# Designing a minibinder against a GW domain-containing protein

How can a small protein cover aromatic and aliphatic side chains that lie among acids and exposed backbone? Nonpolar groups favor burial, while polar groups need new partners when they give up water. This site on a GW domain-containing protein from Enterobacterales poses both demands to a 63-residue minibinder.

Target sequence: MSFAASPEQCYSYFTELVRSSSYPFNEWNVKPKEVNLMIDDDNDSIIRAKLVIDTNGTGTIGWVLFKKSKAELFDITVDPKKPIKLSYNNEYNKAQIYCLSGEVVYQVRSKKRVYFFDKSNSGMKKTKAFIVNGDYVQRLETQGNYTKVIYQTKSGGKVTGWVELASLSQIDFKNNW

Starting binder sequence: MSEEEIEAEFEIRGKKFRLSYTLSDRTKRLIRKQLEKYKKGKLTEKQIERLKKVLERDHFEEV

Predicted complex (target, then binder):
Amino acid sequence: MSFAASPEQCYSYFTELVRSSSYPFNEWNVKPKEVNLMIDDDNDSIIRAKLVIDTNGTGTIGWVLFKKSKAELFDITVDPKKPIKLSYNNEYNKAQIYCLSGEVVYQVRSKKRVYFFDKSNSGMKKTKAFIVNGDYVQRLETQGNYTKVIYQTKSGGKVTGWVELASLSQIDFKNNW
Amino acid sequence: MSEEEIEAEFEIRGKKFRLSYTLSDRTKRLIRKQLEKYKKGKLTEKQIERLKKVLERDHFEEV
Repeated sequence: MSFAASPEQCYSYFTELVRSSSYPFNEWNVKPKEVNLMIDDDNDSIIRAKLVIDTNGTGTIGWVLFKKSKAELFDITVDPKKPIKLSYNNEYNKAQIYCLSGEVVYQVRSKKRVYFFDKSNSGMKKTKAFIVNGDYVQRLETQGNYTKVIYQTKSGGKVTGWVELASLSQIDFKNNW
Repeated sequence: MSEEEIEAEFEIRGKKFRLSYTLSDRTKRLIRKQLEKYKKGKLTEKQIERLKKVLERDHFEEV
């Protein structure tokens, strides 16, 4: 049995995703951190949202559409039929996905590379695979000073392995709507 | 045109708009700055269309 968090609990990550994007915030002389989202639609295929700068949901500066299948973000403000693809920091999409799964999520907090280890009868064997400061991982279990995690790559693959627990910080994904 | 007239009514590409009274003072100032850029010819065609689309959603055309 699995429990999924409601989408509303995780929209703070989608908000950060949009704030990190190539949306032309400076055309409006606003900082990305001043922009909030109102979610118009969230279904199996898309999230559509209005970008607002007033807390009462007014002060619209545009609209975005997120297509879930390819994790693509679009500016649809001028013409929804001619969307403009936006770049964004994919770590926020990974964080939102982890939040929706209800998993305990950690973020790498280390100035150095954090290597994966393989557990064997003779102890932990360092591999060549690593993650870096700011990466999000999903915790599976913890044994001593190591925790087993899943890291999802940009291409959609998964790397599972043990990392030093001290290199991770637990993230509290509270929705600030 | 005076600052008061800019706040009450303005025109973009032949369409008249009024700022909603529910907009914050900050948002009104942001819109006025975009309108000044429009009047000075400093917006691109894409920027003008974006401004118009946004105003169509958050404005009153008639009182």

Every structure and outcome here comes from computation, so "better" reflects a predicted interface score and never a measured affinity. Mutations are always in the binder, and each variant is compared with the parent sequence, the best design up to that point.

## 1. Aromatic rings on both helices

Binder Q34 hydrogen-bonds to the backbone of target E27 and rests on target W28. Binder R50 forms salt bridges with target E27 and D75, hydrogen-bonds to target Y23 and T77, and packs against target P24. What follows from Q34Y and R50F?

Computed binding goes down, and no reliable pose emerges. Phenylalanine cannot pair with acids, a plausible cause, though the tyrosine may share responsibility.

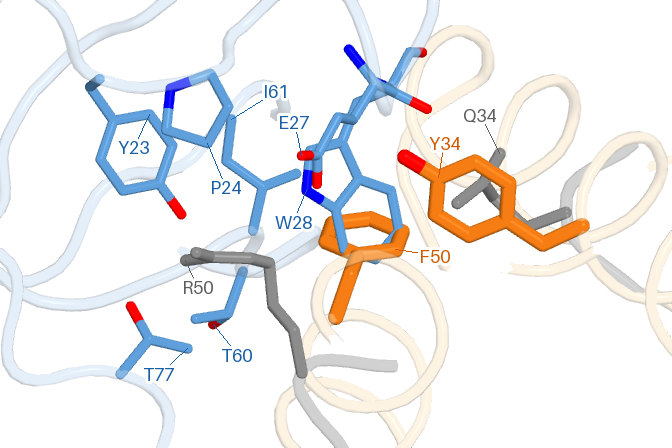
R50F and Q34Y, overlaid on the earlier pose near target Y23, E27, W28 and T77, with old side chains gray, new ones orange and target residues blue. Only one of the repeated predictions is pictured each time, with dashes for its possible hydrogen bonds; only those that persist from model to model count as bonds in the text.

## 2. Two acids on helix 2

Binder E49 lies against target V78, while binder D58 hydrogen-bonds to the backbone and side chain of target T60. How do E49R and D58T fare?

The variant is a poorer predicted binder, with an uncertain placement. Branched threonine may be unable to reproduce aspartate's hydrogen bonds, but the charge reversal could also matter.

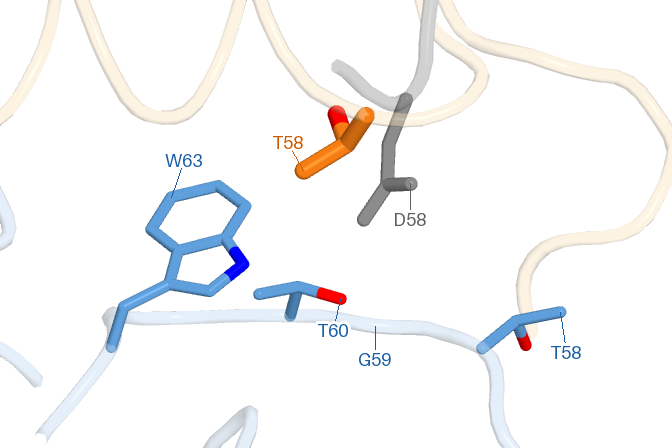
D58T beside target T58, G59, T60 and W63.

## 3. An alanine in each helix

Binder L30 grazes target W28, V30 and I53, and binder R57 leans on target W63. What do L30A and R57A do?

The pair is predicted to strengthen binding and enters the parent sequence. A30 still grazes the same residues, while A57 packs against both target T60 and W63. Binder T27 trades target I53 for G59, and binder R26 and K33 reach target N29. Smaller side chains may let the helices settle differently.

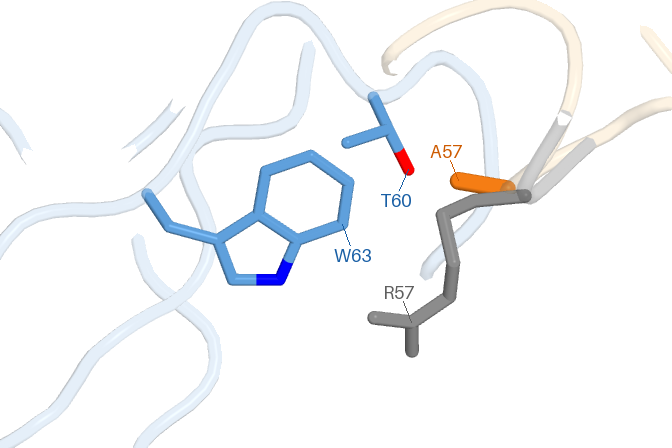
R57A beside target T60 and W63.

## 4. A loop tyrosine and a helix lysine

Binder Y21 has no lasting target contact, and binder K46 packs against target I84. What is the effect of Y21R and K46L?

Computed binding goes up, and both mutations are kept. L46 covers target V78 as well as I84, while R21 makes no stable contact. Leucine plausibly suits this aliphatic patch, although it is not tested alone. The gain comes despite binder R50 losing its hydrogen bond to target Y23.

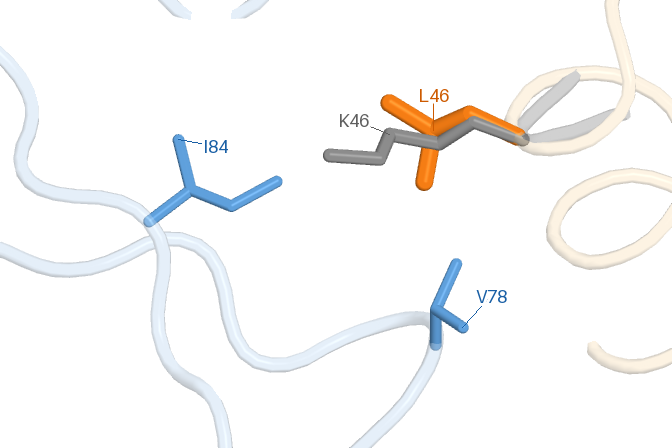
K46L beside target V78 and I84.

## 5. Neighbors on helix 1

Binder R32 does not engage the target, whereas binder K33 touches target N29. How do R32Q and K33R compare with the parent sequence?

They are inferior by the score. Q32 stays out of contact and R33 still touches target N29, so the local contacts offer no explanation. Farther away, binder D58 loses its packing against target T58 and a hydrogen bond to the target G59 backbone.

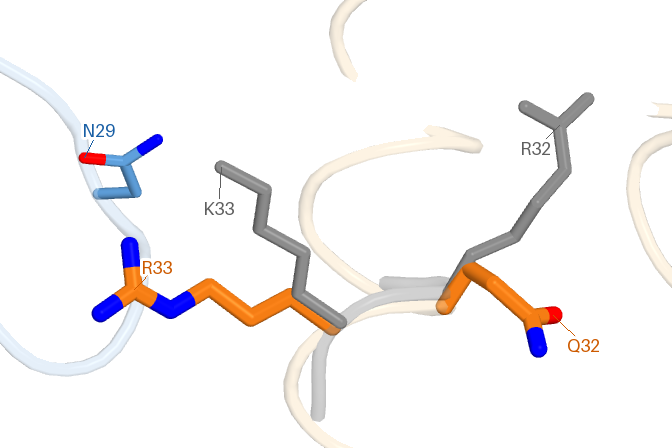
K33R and R32Q, with target N29.

## 6. A strand and both helices

Binder F17 and K52 lack steady contacts, and binder K33 touches target N29. Binder D58 packs against target T58 and hydrogen-bonds to target G59 and T60. What happens with F17Y, K33R, K52I and D58N?

This is a better predicted binder, and all four mutations carry forward. N58 keeps the backbone hydrogen bonds to target G59 and T60 and packs against G59, though the bond to the T60 side chain goes. R33 retains its contact, and Y17 and I52 make none. A neutral amide may be cheaper to bury than a carboxylate, but its contribution is not isolated.

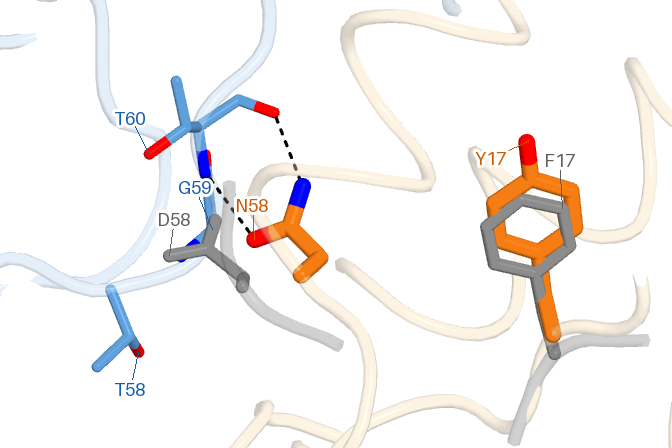
D58N and F17Y, with target T58, G59 and T60.

## 7. Two amides

Binder Q34 packs against target E27 and W28 and bonds to the E27 backbone, while binder N58 bonds to the backbone of target G59 and T60. What comes of Q34N and N58L?

Computed binding goes down sharply. N34 keeps its hydrogen bond but no longer packs against target E27. L58 touches target G59 and T60 without bonding to them, probably leaving polar backbone covered but unsatisfied. Binder S24 also loses its backbone hydrogen bond to target D54.

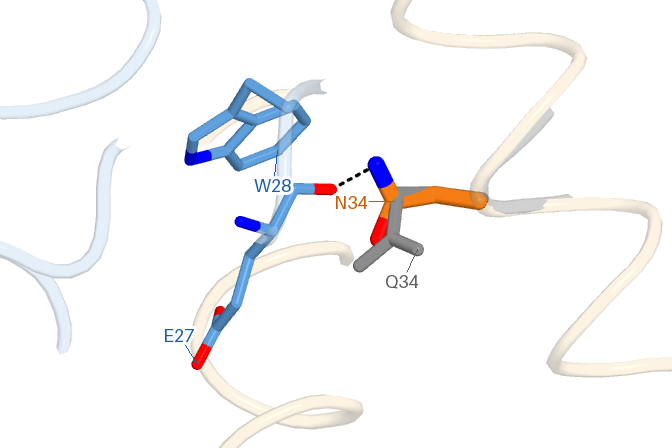
Q34N beside target E27 and W28.

## 8. Two aliphatic side chains

Binder I31 brushes target W28, and binder L46 covers target V78 and I84. How does the design respond to I31A and L46H?

The mutations are predicted to weaken binding. Both positions keep their neighbors, and binder R50 even regains its bond to target Y23. Polar histidine may suit the aliphatic patch less than leucine, or alanine may support the binder's fold less well.

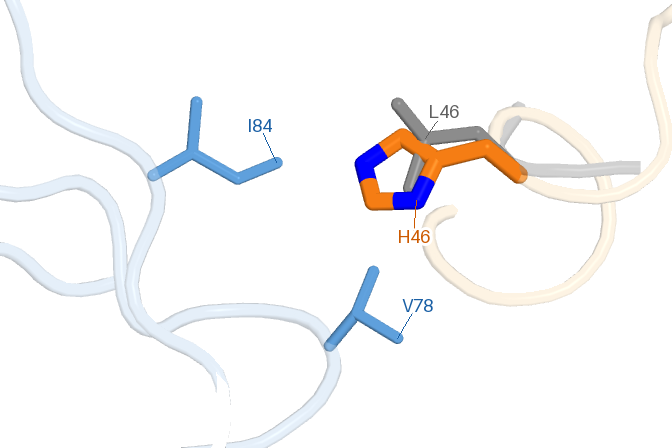
L46H beside target V78 and I84.

## 9. Glutamates and a proline

Binder R26 forms a salt bridge with target E34, and binder T27 hydrogen-bonds to target D54. Binder A30 grazes target W28, and binder N58 bonds to target G59 and T60. What results from R26E, T27E, A30P and N58E?

The variant is inferior by the score. E26 now sits near target E34 and E27 near target D54, while binder S24 loses both bonds to D54. Repulsion likely outweighs the gains, which include P30 packing against target W28, V30, I53 and I61 and binder R29 pairing with target E34. E58 bonds to target T60 but not G59.

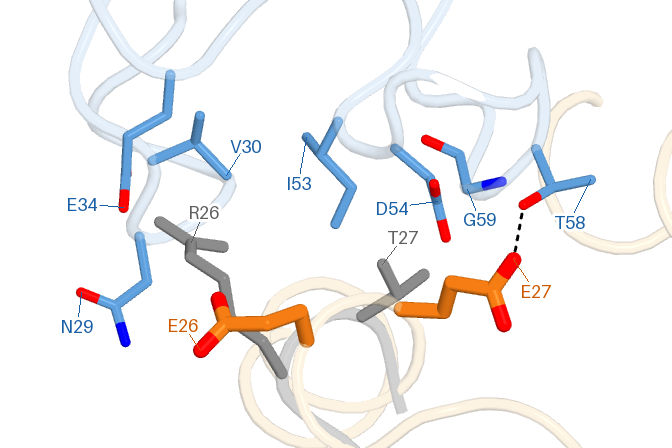
T27E and R26E near target E34, D54, T58 and G59.

## 10. Larger side chains at four positions

Binder S24 bonds to target D54 through its side chain and backbone, and binder A30 grazes target W28. Binder A57 packs against target T60 and W63, beside the backbone-bonding N58. Where do S24T, A30L, A57R and N58E lead?

The result is a much poorer predicted binder. T24 lacks the backbone bond, R57 loses target T60, and E58 bonds only to the T60 side chain. L30 packs against target W28, V30 and I53, but binder R50 leaves W28. Added bulk at 57 and 58 may disturb the fit, though no single cause is established.

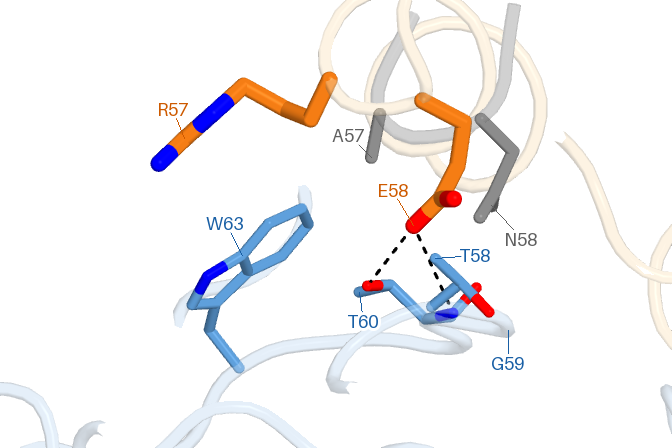
N58E and A57R beside target T58, G59, T60 and W63.

## 11. Two positions along helix 1

Binder A30 lightly touches target W28, and binder K39 has no stable contact. What do A30L and K39R change?

Computed binding is essentially unchanged, so the parent sequence stays. L30 only skims target W28, N29, V30 and I53, R39 adds no contact, and binder R50 stops packing against target W28. This tolerance of leucine suggests that the gain in variant 3 owes more to R57A.

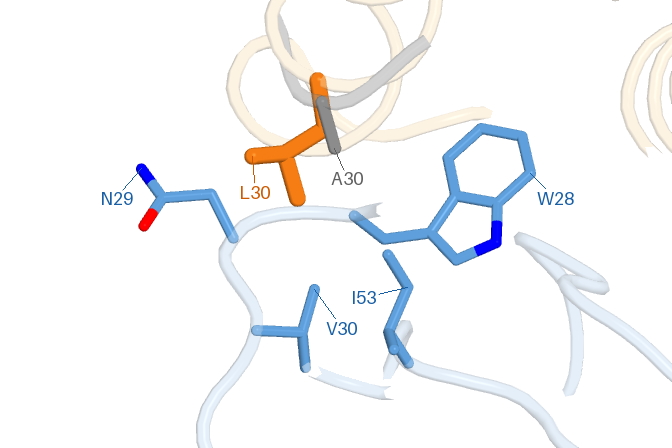
A30L near target W28, N29, V30 and I53.

## 12. A strand, a loop and both amides

Binder E11 makes no steady contact, and binder L23 rests on target T58. Binder Q34 and N58 hydrogen-bond to target backbone at E27 and at G59 and T60, respectively. How do E11K, L23P, Q34M and N58E perform?

Computed binding goes down. Neither K11 nor P23 engages the target, and M34 keeps its packing without the hydrogen bond. E58 gives up the backbone for a salt bridge with target K50, which apparently cannot offset the combined losses.

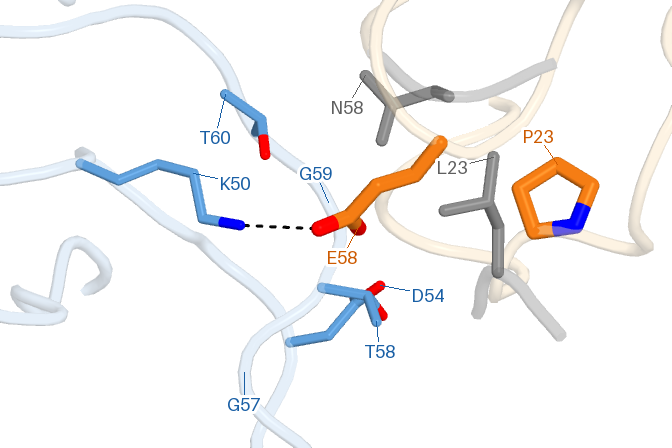
N58E and L23P near target K50, T58, G59 and T60.

## 13. A serine and three basic residues

Binder S24 bonds to target D54, and binder R33 touches target N29. Binder R50 bridges target E27 and D75, while binder K53 lies on target T77 and V78. What is expected of S24Y, R33H, R50Q and K53D?

They are predicted to weaken binding greatly, leaving no trustworthy pose. Removing positive charge from an acidic site is a likely cause, and tyrosine may not fit where serine sits.

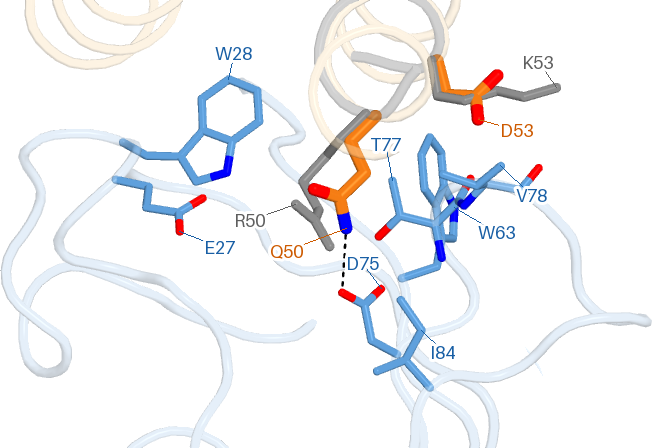
R50Q and K53D near target E27, W28, D75, T77 and V78.

## 14. The contact face of helix 2

Binder R50 pairs with target E27 and D75, and binder L51 packs against target W28. Binder V54 touches target W28 and I61, and binder A57 touches target T60 and W63. What about R50Y, L51P, V54I and A57L?

The variant is far inferior by the score, and its position on the target is unresolved. Tyrosine cannot form the salt bridges, proline may break the helix, and the larger residues at 54 and 57 may crowd the interface.

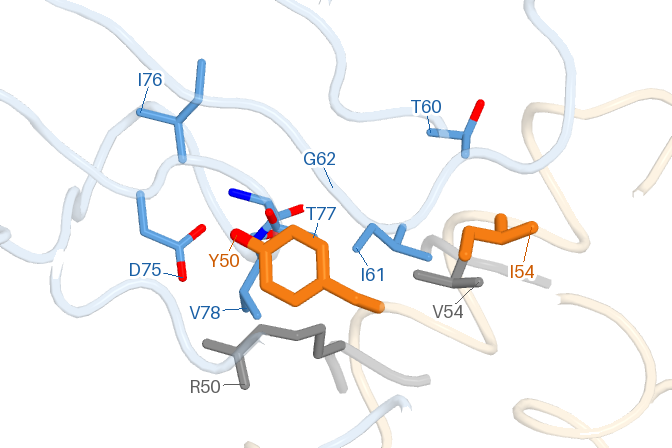
R50Y and V54I, overlaid on the earlier pose near target I61, D75, T77 and V78.

## 15. Opposite ends of the interface

Binder R26 touches target V30 and pairs with target E34, while binder N58 bonds to target G59 and T60. What do R26N and N58E bring?

Computed binding goes down steeply. N26 only brushes target I53, and binder S24 loses its backbone bond to target D54. E58 keeps both of its backbone bonds and adds one to the target T60 side chain. The missing salt bridge probably matters, and burying a carboxylate may add a cost.

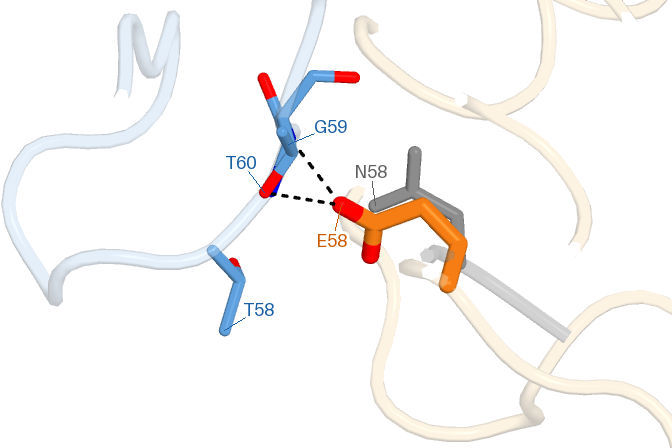
N58E beside target T58, G59 and T60.

## 16. Lysine and valine at the same positions

Binder R26 again starts paired with target E34, and binder N58 bonded to target G59 and T60. How do R26K and N58V fare?

This is a poorer predicted binder. K26 preserves the salt bridge and packs against target E34 and I53, but V58 makes only slight contact with target T60. The lost hydrogen bonds are the likelier cause, although lysine may not fully replace arginine.

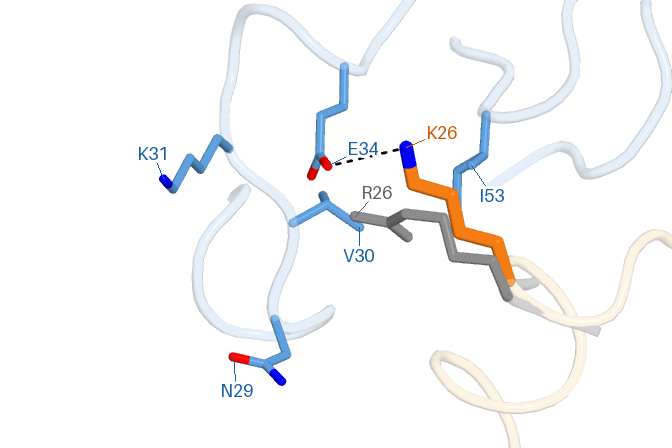
R26K near target V30, E34 and I53.

## 17. Positions away from the target

Binder K16, R32, L35 and H59 all lack steady target contacts. What happens with K16R, R32Q, L35A and H59G?

The set is superior by the score and is kept. None of the new residues engages the target, so any explanation is indirect. Binder R26 now packs against target E34 and bonds to the target I53 backbone, while binder S24 loses its backbone bond to target D54. A small shift in the binder's shape may be responsible.

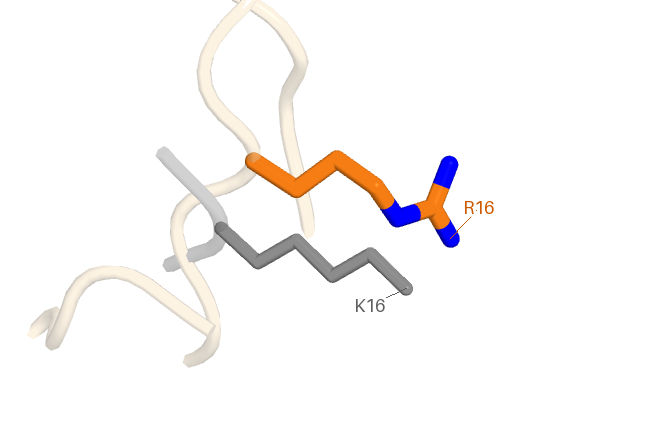
K16R, with no target residue near enough to be drawn.

## What the predictions favor

Variant 17 is the best design overall, combining the mutations of variants 3, 4, 6 and 17. It is a far better predicted binder than the starting design, and its interface is modelled with confidence.

Final binder sequence: MSEEEIEAEFEIRGKRYRLSRTLSDRTKRAIQRQAEKYKKGKLTELQIERLIKVLEANGFEEV

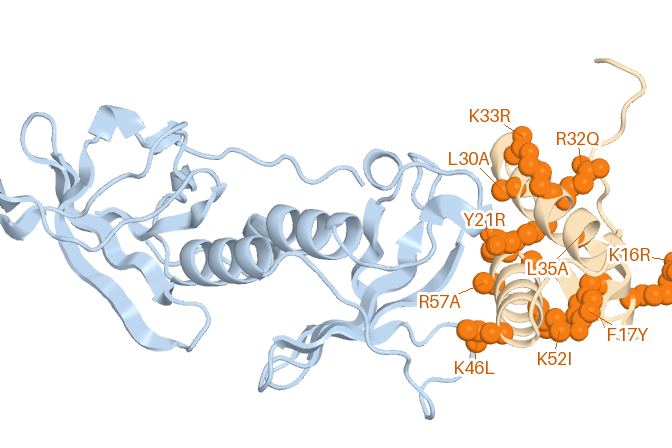
The final complex, with the target pale blue, the binder pale orange and side chains that differ from the start as orange spheres.

The predictions favor positive charge facing the target's acids: binder R50 between target E27 and D75, and binder R26 at target E34. Small hydroxyl side chains at binder 24 and 27 suit target D54. Binder Q34 packs against target E27 and W28, and binder Q47 hydrogen-bonds to that same glutamate.

Helix 2 supplies most of the nonpolar contact, with L46 on target V78 and I84, L51 and V54 on target W28, and a small A57 against target T60 and W63. At binder 58, the predictions favor asparagine, short and neutral, bonding to target backbone around T60. Binder 30 appears to accept either alanine or leucine.

They disfavor replacing R50, placing acids opposite target E34 or D54, putting proline within helix 2, and giving position 58 a glutamate or a nonpolar side chain. Because every variant carries several mutations, these preferences remain inferences.